Our target is an MD-2-related lipid-recognition domain-containing protein from the stable fly, Stomoxys calcitrans.

The target sequence: MFQKVLLILMIFCQNIINIESAKRPFDLILHSVEVKNVTDLFQDWDCCLRKLAKNRYAISVMITLSRQLAKNAEIEILIHISQPNTSKILKFLEVKLNICDALINLKAAVLIKELFKELMGVSNLPYNCPIKGNVMYNVTDFIVVEKFFPTYTPSLHFNYTLKFYNDRKLIGIYILKGSTVIRN

We start from a helical minibinder of 67 residues: MKKELNEAIEEVIRLAKELGEKTGDSELVEMFEYKVEDIVESNDDPEDVIEILEIVIRMLERELASQ

Co-folded model of the target and the binder:
């Protein structure tokens, strides 16, 4: 199950490996990023989104944990999409991963290791469990560009949600909303 | 509806196999098999599943054409 979820994520990251190979036929618009505290375990949970240029955005995130995450901590990844001119929401991806297992497997995943290296290069995120408490973790200006999305993505609206769990209880939520728009 | 759903699933897998052969990526078929499984499990309405799979089909067709 866990390896299967990683393979699904690799499909979305395929374009990262070929990031310089082709111009995308769409523009990327990131509308908002927000975070929500659900319990006191997530302290100083904050984020910001900056537009640097057309199709180029910087995302920064910070989090302090009040204590170490349990070994069974999980991240749920939800990608919901809708096509223009409809209010119908389609569930494109809904997967739940054990965080510690994901850290081990993402380091070994050939297709997504460059994206992971780029993220870790602008952060102090841990490469392995345990994920210690009383440390301020941050991602500073992770650059998001249209080449991170699959080639020939149609025009759509997307809601990218991360839900974090500790001991099976929801502790924090991250939401990124955006759109892709086909160029005429 | 069942026929249309099965046809969409088969088309995704067929296109993934063709793309894997052209790009030399032997894992693409398995990756799309898992993607199809996730889409089917996540959406209760078969019409929603078909709509998502048609998006995936269009993406695969365009990727193949660029090879």
């Amino acid at each position: 199950m866990f390896q299967k979820v990683l393979l699904i994520l690799m499909i979305f990251c395929q374009n990262i490996i070929n990031i310089e190979s082709a111009k995308r036929p769409f523009d990327l618009i990131l509308h908002s990023v927000e975070v929500k505290n659900v319990t006191d375990l997530f302290q100083d949970w904050d984020c910001c989104l900056r537009k640097l240029a057309k199709n180029r955005y910087a995302i920064s995130v910070m989090i302090t944990l009040s204590r170490q995450l349990a070994k069974n901590a999980e991240i749920e990844i939800l990608i919901h999409i809708s096509q223009p001119n409809t209010s119908k929401i389609l569930k494109f991806l809904e997967v739940k991963l054990n965080i510690c297992d994901a850290l081990i497997n993402l380091k070994a995943a050939v297709l997504i290791k460059e994206l992971f290296k780029e993220l870790m290069g602008v952060s102090n995120l841990p490469y392995n469990c345990p994920i210690k408490g009383n440390v301020m973790y941050n991602v500073t200006d992770f650059i998001v560009v249209e080449k991170f999305f699959p080639t020939y993505t149609p025009s759509l609206h997307f809601n990218y949600t991360l839900k974090f769990y500790n001991d099976r209880k929801l502790i924090g939520i991250y939401i990124l909303k955006g759109s892709t728009v086909i160029r005429n | 509806m069942k026929k249309e759903l099965n046809e969409a699933i088969e088309e995704v897998i067929r296109l993934a196999k063709e793309l894997g052969e052209k790009t030399g990526d032997s894992e693409l078929v398995e990756m799309f098999e898992y993607k199809v499984e996730d889409i089917v499990e996540s959406n209760d309405d078969p019409e929603d599943v078909i709509e998502i799979l048609e998006i995936v089909i269009r993406m695969l067709e365009r990727e193949l054409a660029s090879q």

The site combines a helical stretch of the target, Lys4 to Gln14, with strand and loop residues from Ile81 to Val95 and a loop from Pro150 to Pro154. Every structure and binding effect we discuss is predicted by computation, and none has been measured. At the outset, the binder cannot be placed reliably on the target.

## Round 1: Positions 34, 42 and 51

In silico, Y34F/S42Y/E51Q should lower affinity for the target. The binder's second helix loses a hydroxyl at 34 and gains a bulky ring at 42, while its third helix loses a negative charge. Neither version docks convincingly, so we have no contacts to explain the drop.

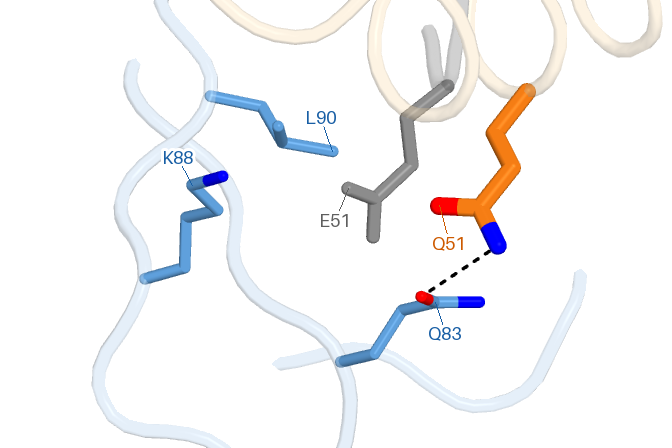
E51Q near the target's Gln83, Lys88 and Leu90; in the close-ups, the old side chain is gray, the new one orange and target residues blue. These views use one predicted model apiece and draw its polar contacts as dashes; the text follows the consensus of the predictions, so the two can differ.

## Round 2: Positions 51 and 55

Relative to the running best, still our starting design, E51N/I55P weakens the predicted association. Both mutations sit in the third helix. Proline lacks the backbone NH that a helix relies on and may distort it, but the binding geometry remains unresolved.

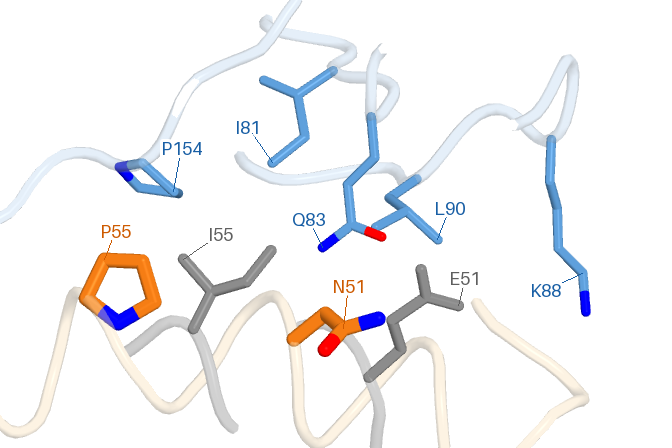
E51N/I55P with the target's Ile81, Gln83, Lys88, Leu90 and Pro154.

## Round 3: Positions 42, 47 and 48

Now, when it comes to S42D/E47F/D48F, modelled binding gets worse. An acid enters the second helix, and two acids in the third become aromatic rings. That extra hydrophobic surface does not settle the binder into a dependable position.

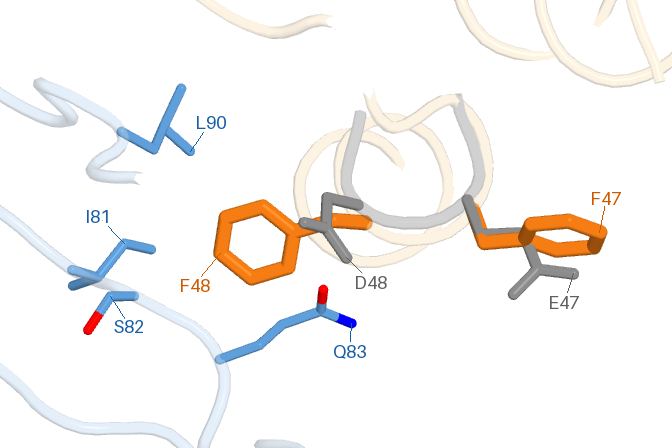
E47F/D48F near the target's Ile81, Gln83 and Leu90, with the old binder laid onto the new pose.

## Round 4: Positions 30, 51 and 55

With E30W/E51A/I55F, predicted affinity diminishes versus the running best. Each of the two helices gains a large ring and loses a glutamate. Placement stays uncertain, and we cannot say which mutation is responsible.

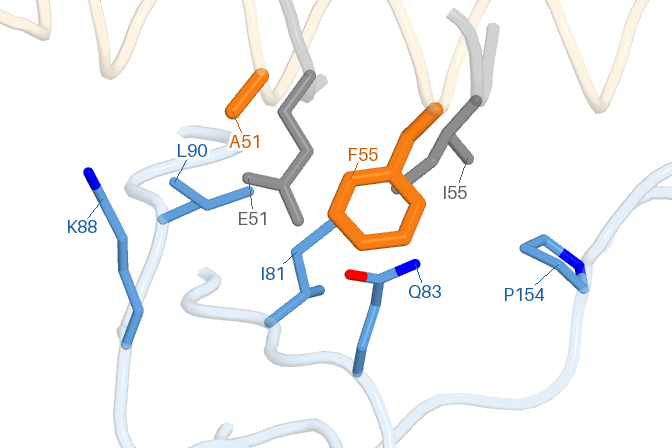
E51A/I55F with the target's Ile81, Gln83, Lys88, Leu90 and Pro154.

## Round 5: Position 59

In silico, M59L should reduce affinity. Here a flexible methionine in the third helix becomes a branched leucine. Both are hydrophobic, so shape or reach may matter, though there is no trustworthy interface in which to check.

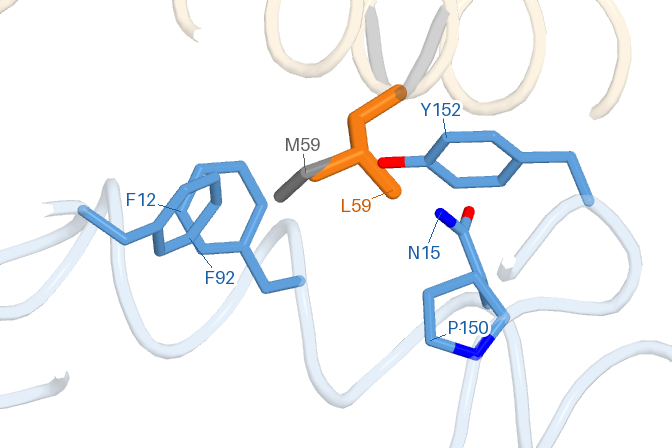
M59L near the target's Phe92, Pro150 and Tyr152, with the old binder laid onto the new pose.

## Round 6: Position 34

Relative to the running best, Y34F leaves the computed association about the same. The ring in the second helix stays and only its hydroxyl goes. The binder still has no clear place on the target, and we keep Tyr34.

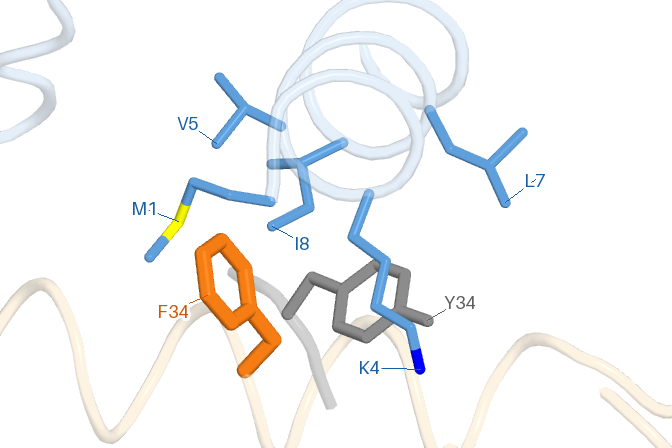
Y34F beside the target's Lys4, Leu7 and Ile8.

## Round 7: Position 52

When it comes to I52L, predicted binding stays roughly where it was. This mutation in the third helix moves a branch point while preserving size and hydrophobicity. Docking remains ambiguous, and the starting design stands.

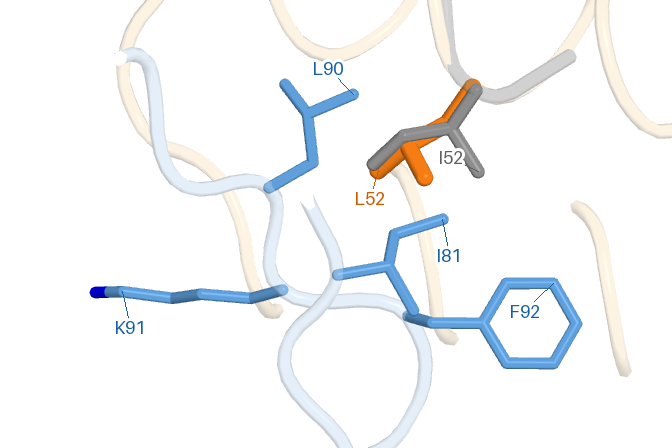
I52L beside the target's Ile81, Leu90 and Phe92.

## Round 8: Positions 59, 62 and 63

For M59R/R62K/E63N, expected affinity falls below that of the running best. The far end of the third helix becomes more positive and loses a hydrophobic side chain. With neither binder firmly placed, the cause stays open.

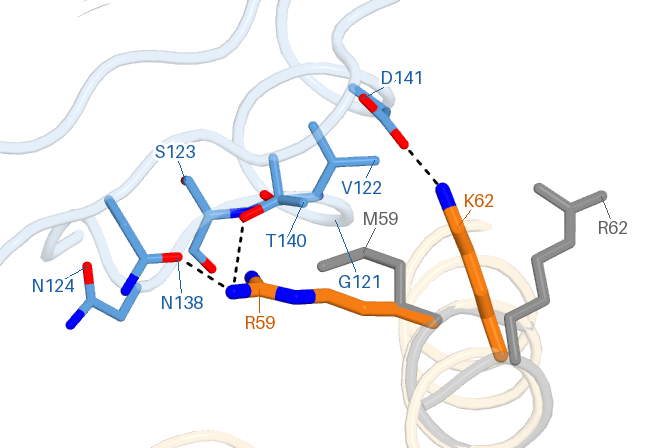
M59R/R62K near the target's Ser123, Asn124, Thr140 and Asp141, with the old binder laid onto the new pose.

## Round 9: Position 38

In silico, D38N should raise affinity greatly. We now have a well-defined complex, in which the binder's Asn38, on the second helix, hydrogen-bonds to the backbone of the target's Glu94.

Why might so small a change do so much? Aspartate's carboxylate can only accept hydrogen bonds, whereas asparagine's amide can also donate them, which suits the backbone of a strand. Removing a negative charge near Glu94 may help too. Those reasons are inferences, but the mutation is tested alone, so it earns the credit. It enters the running best.

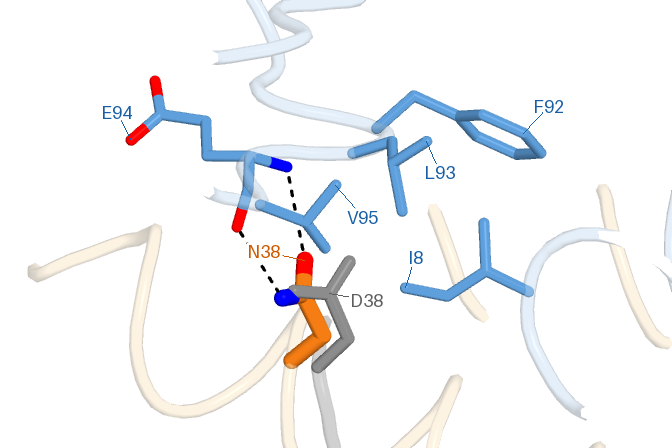
D38N with the target's Ile8, Phe92, Leu93, Glu94 and Val95.

## Round 10: Positions 25 and 43

Relative to the running best, D25E/N43M sharply weakens the predicted association. Both are binder loop positions. Asp25 only grazes the target's Gln14, but Asn43 rests against the target's Lys91 and hydrogen-bonds to its backbone. After the mutations, the defined binding arrangement is gone. Methionine's side chain cannot reproduce an amide's hydrogen bonding, making N43M the likelier culprit, although the pair is never separated.

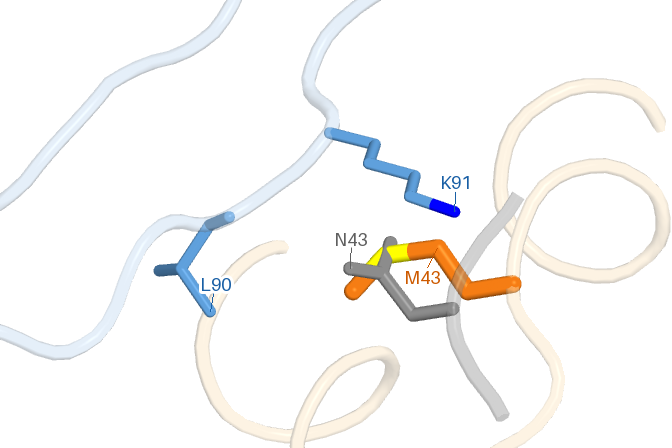
N43M beside the target's Leu90 and Lys91.

## Round 11: Positions 27 and 48

Now, with E27N/D48K, modelled binding gets much worse. The binder's Asp48, in the third helix, forms a salt bridge with the target's Lys88 and lies against Leu90. Lys48 touches both, but puts positive charge beside positive charge, which plausibly accounts for much of the loss.

In the second helix, Glu27 brushes the target's Leu7 and Met10, while Asn27 brushes only Met10. The binder's Glu63 also loses its contact with the target's Tyr152, so the effect may not be purely local.

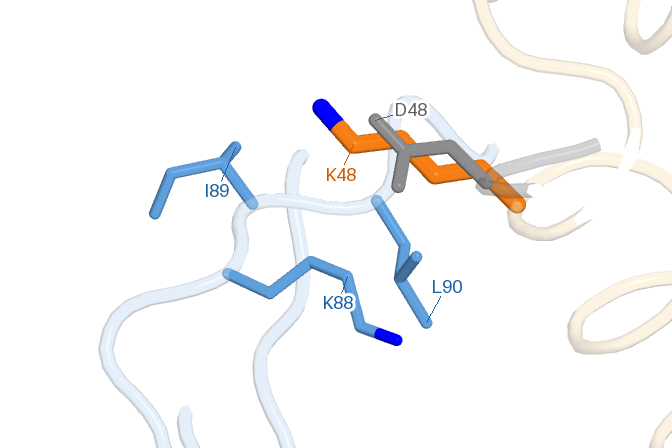
D48K with the target's Lys88, Ile89 and Leu90.

## Round 12: Positions 32 and 52

With F32Y/I52L, predicted affinity improves over the running best. Binder position 32, in the second helix, makes no lasting target contact as either residue. At 52, isoleucine sits against the target's Leu90 and Phe92, and leucine reaches Ile81 as well.

Fuller coverage of this hydrophobic patch is an attractive explanation. I52L alone made little difference in round 7, perhaps because that binder had no settled position, but we cannot exclude an indirect contribution from Tyr32. Both mutations carry forward alongside D38N.

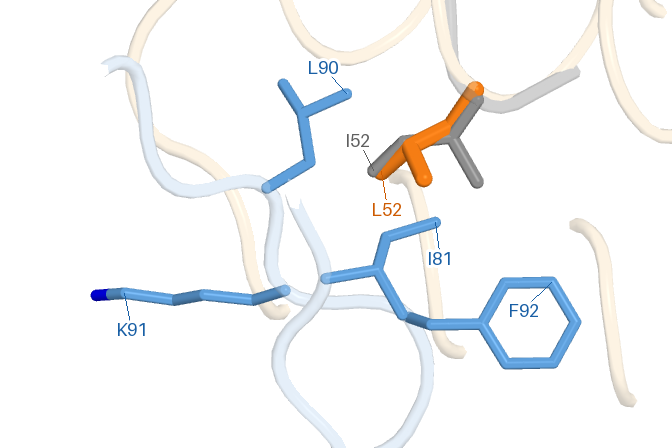
I52L against the target's Ile81, Leu90 and Phe92.

## Round 13: Positions 34, 52 and 55

In silico, Y34N/L52V/I55R should lower affinity substantially. In the running best, the binder's Tyr34 nestles among the target's Lys4, Leu7, Ile8, Ile11 and Val95. Leu52 covers the Ile81, Leu90 and Phe92 patch, and Ile55 meets the target's Gln83 and Pro154.

The mutations replace the ring with a small amide, shorten the leucine and put a charge at 55. The variant no longer docks reliably, probably because packing suffers on both helices at once.

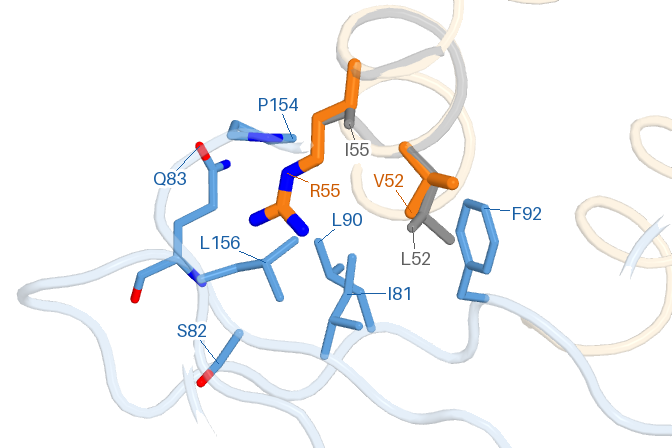
L52V/I55R near the target's Ile81, Gln83, Leu90, Phe92 and Pro154, with the variant laid onto the earlier design's pose.

## Round 14: Positions 27, 35 and 52

Relative to the running best, E27D/K35M/L52M markedly weakens the computed association. The binder's Glu27 now leans on the target's Met10, and the shorter Asp27 fails to hold that contact. Met35, in the second helix, packs against the target's Ile11 and Phe92, which Lys35 only skims. Met52 keeps the same neighbours as Leu52.

Elsewhere, however, the binder's Tyr34 loses the target's Ile11 and Val95, and Ser42 loses Glu94. The second helix may be seated less well, so a local gain in packing need not help the whole interface.

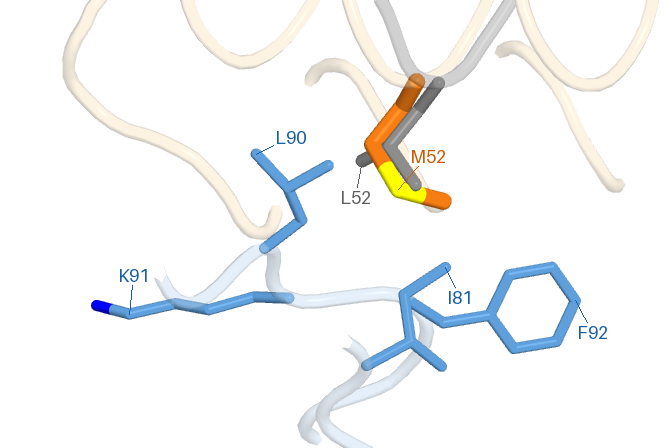
L52M against the target's Ile81, Leu90 and Phe92.

## Round 15: Positions 34, 35 and 52

When it comes to Y34Q/K35M/L52K, predicted binding gets far worse. Glutamine replaces the binder's ring beside the target's Leu7, Ile8 and Ile11, and lysine brings a charge to the patch around Leu90 and Phe92. Methionine again replaces the lightly engaged Lys35. No stable placement emerges. As in round 13, losing hydrophobic packing at 34 and 52 is a reasonable explanation, though we cannot divide the blame.

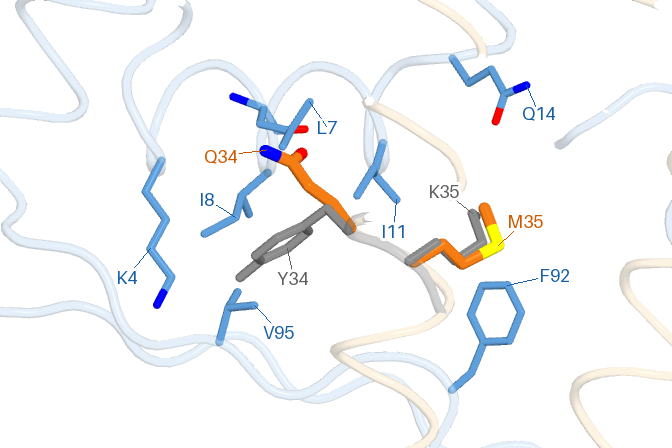
Y34Q/K35M near the target's Leu7, Ile8, Ile11, Gln14, Phe92 and Val95, with the variant laid onto the earlier design's pose.

## Round 16: Positions 34, 42 and 56

For Y34F/S42K/V56L, expected affinity rises above that of the running best. The binder's Phe34 keeps the same target partners as Tyr34, suggesting that the ring matters more than the hydroxyl. Ser42 touches the target's Glu94; Lys42 keeps that contact, lies along the target's Lys91 and hydrogen-bonds to it through its own backbone. A positive charge near Glu94 may also be welcome.

In the third helix, Leu56 packs against the target's Phe92, which the shorter Val56 hardly reaches. The binder's unchanged Lys35 also gains a hydrogen bond to the target's Gln14. We carry all three mutations forward, without crediting any one alone.

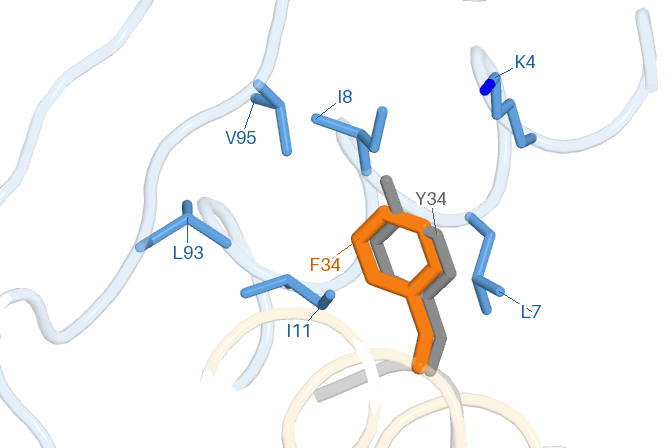
Y34F among the target's Lys4, Leu7, Ile8, Ile11, Leu93 and Val95.

That gives us the best design overall, F32Y/Y34F/D38N/S42K/I52L/V56L, with a confidently modelled interface and far stronger predicted binding than the start.

Its sequence: MKKELNEAIEEVIRLAKELGEKTGDSELVEMYEFKVENIVEKNDDPEDVIELLEILIRMLERELASQ

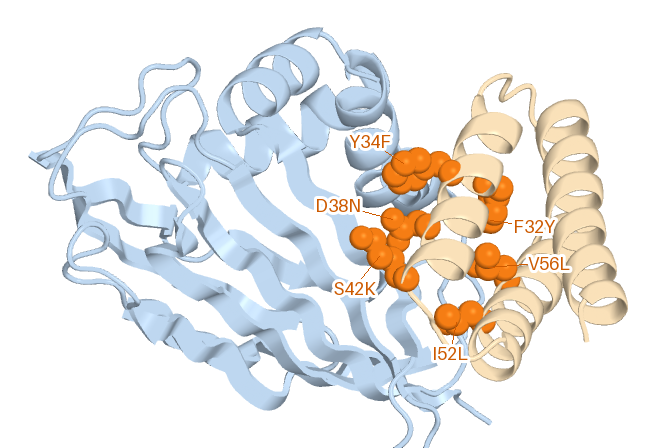
The whole final complex, with the target pale blue, the binder pale orange and side chains that differ from the start as orange spheres.

So what does this target want? The predictions favor polar groups that meet the backbone of its strand: binder Asn38 at Glu94, our clearest single gain, with Lys42 and Asn43 at Lys91. Against the target's helix, they favor an aromatic ring at binder position 34, accompanied by Glu27, Glu30 and Met31, with Lys35 bonding to Gln14.

On the binder's third helix, they favor leucine at 52 over the target's Ile81, Leu90 and Phe92, and leucine at 56 on Phe92. The binder's acidic Asp48 and Glu51 pair with the target's Lys88. Farther along, hydrophobic Ile55 and Met59 meet the target's loop at Pro154, while Arg62, Glu63 and Ser66 rest against its Tyr152.

The predictions argue against aspartate at binder position 38 and leucine at 59. More tentatively, since these mutations come in groups, they discourage losing the amide at 43, shortening Glu27, removing the acids at 48 and 51, putting proline in the third helix, or placing polar or charged side chains at 34, 52, 55 and 59.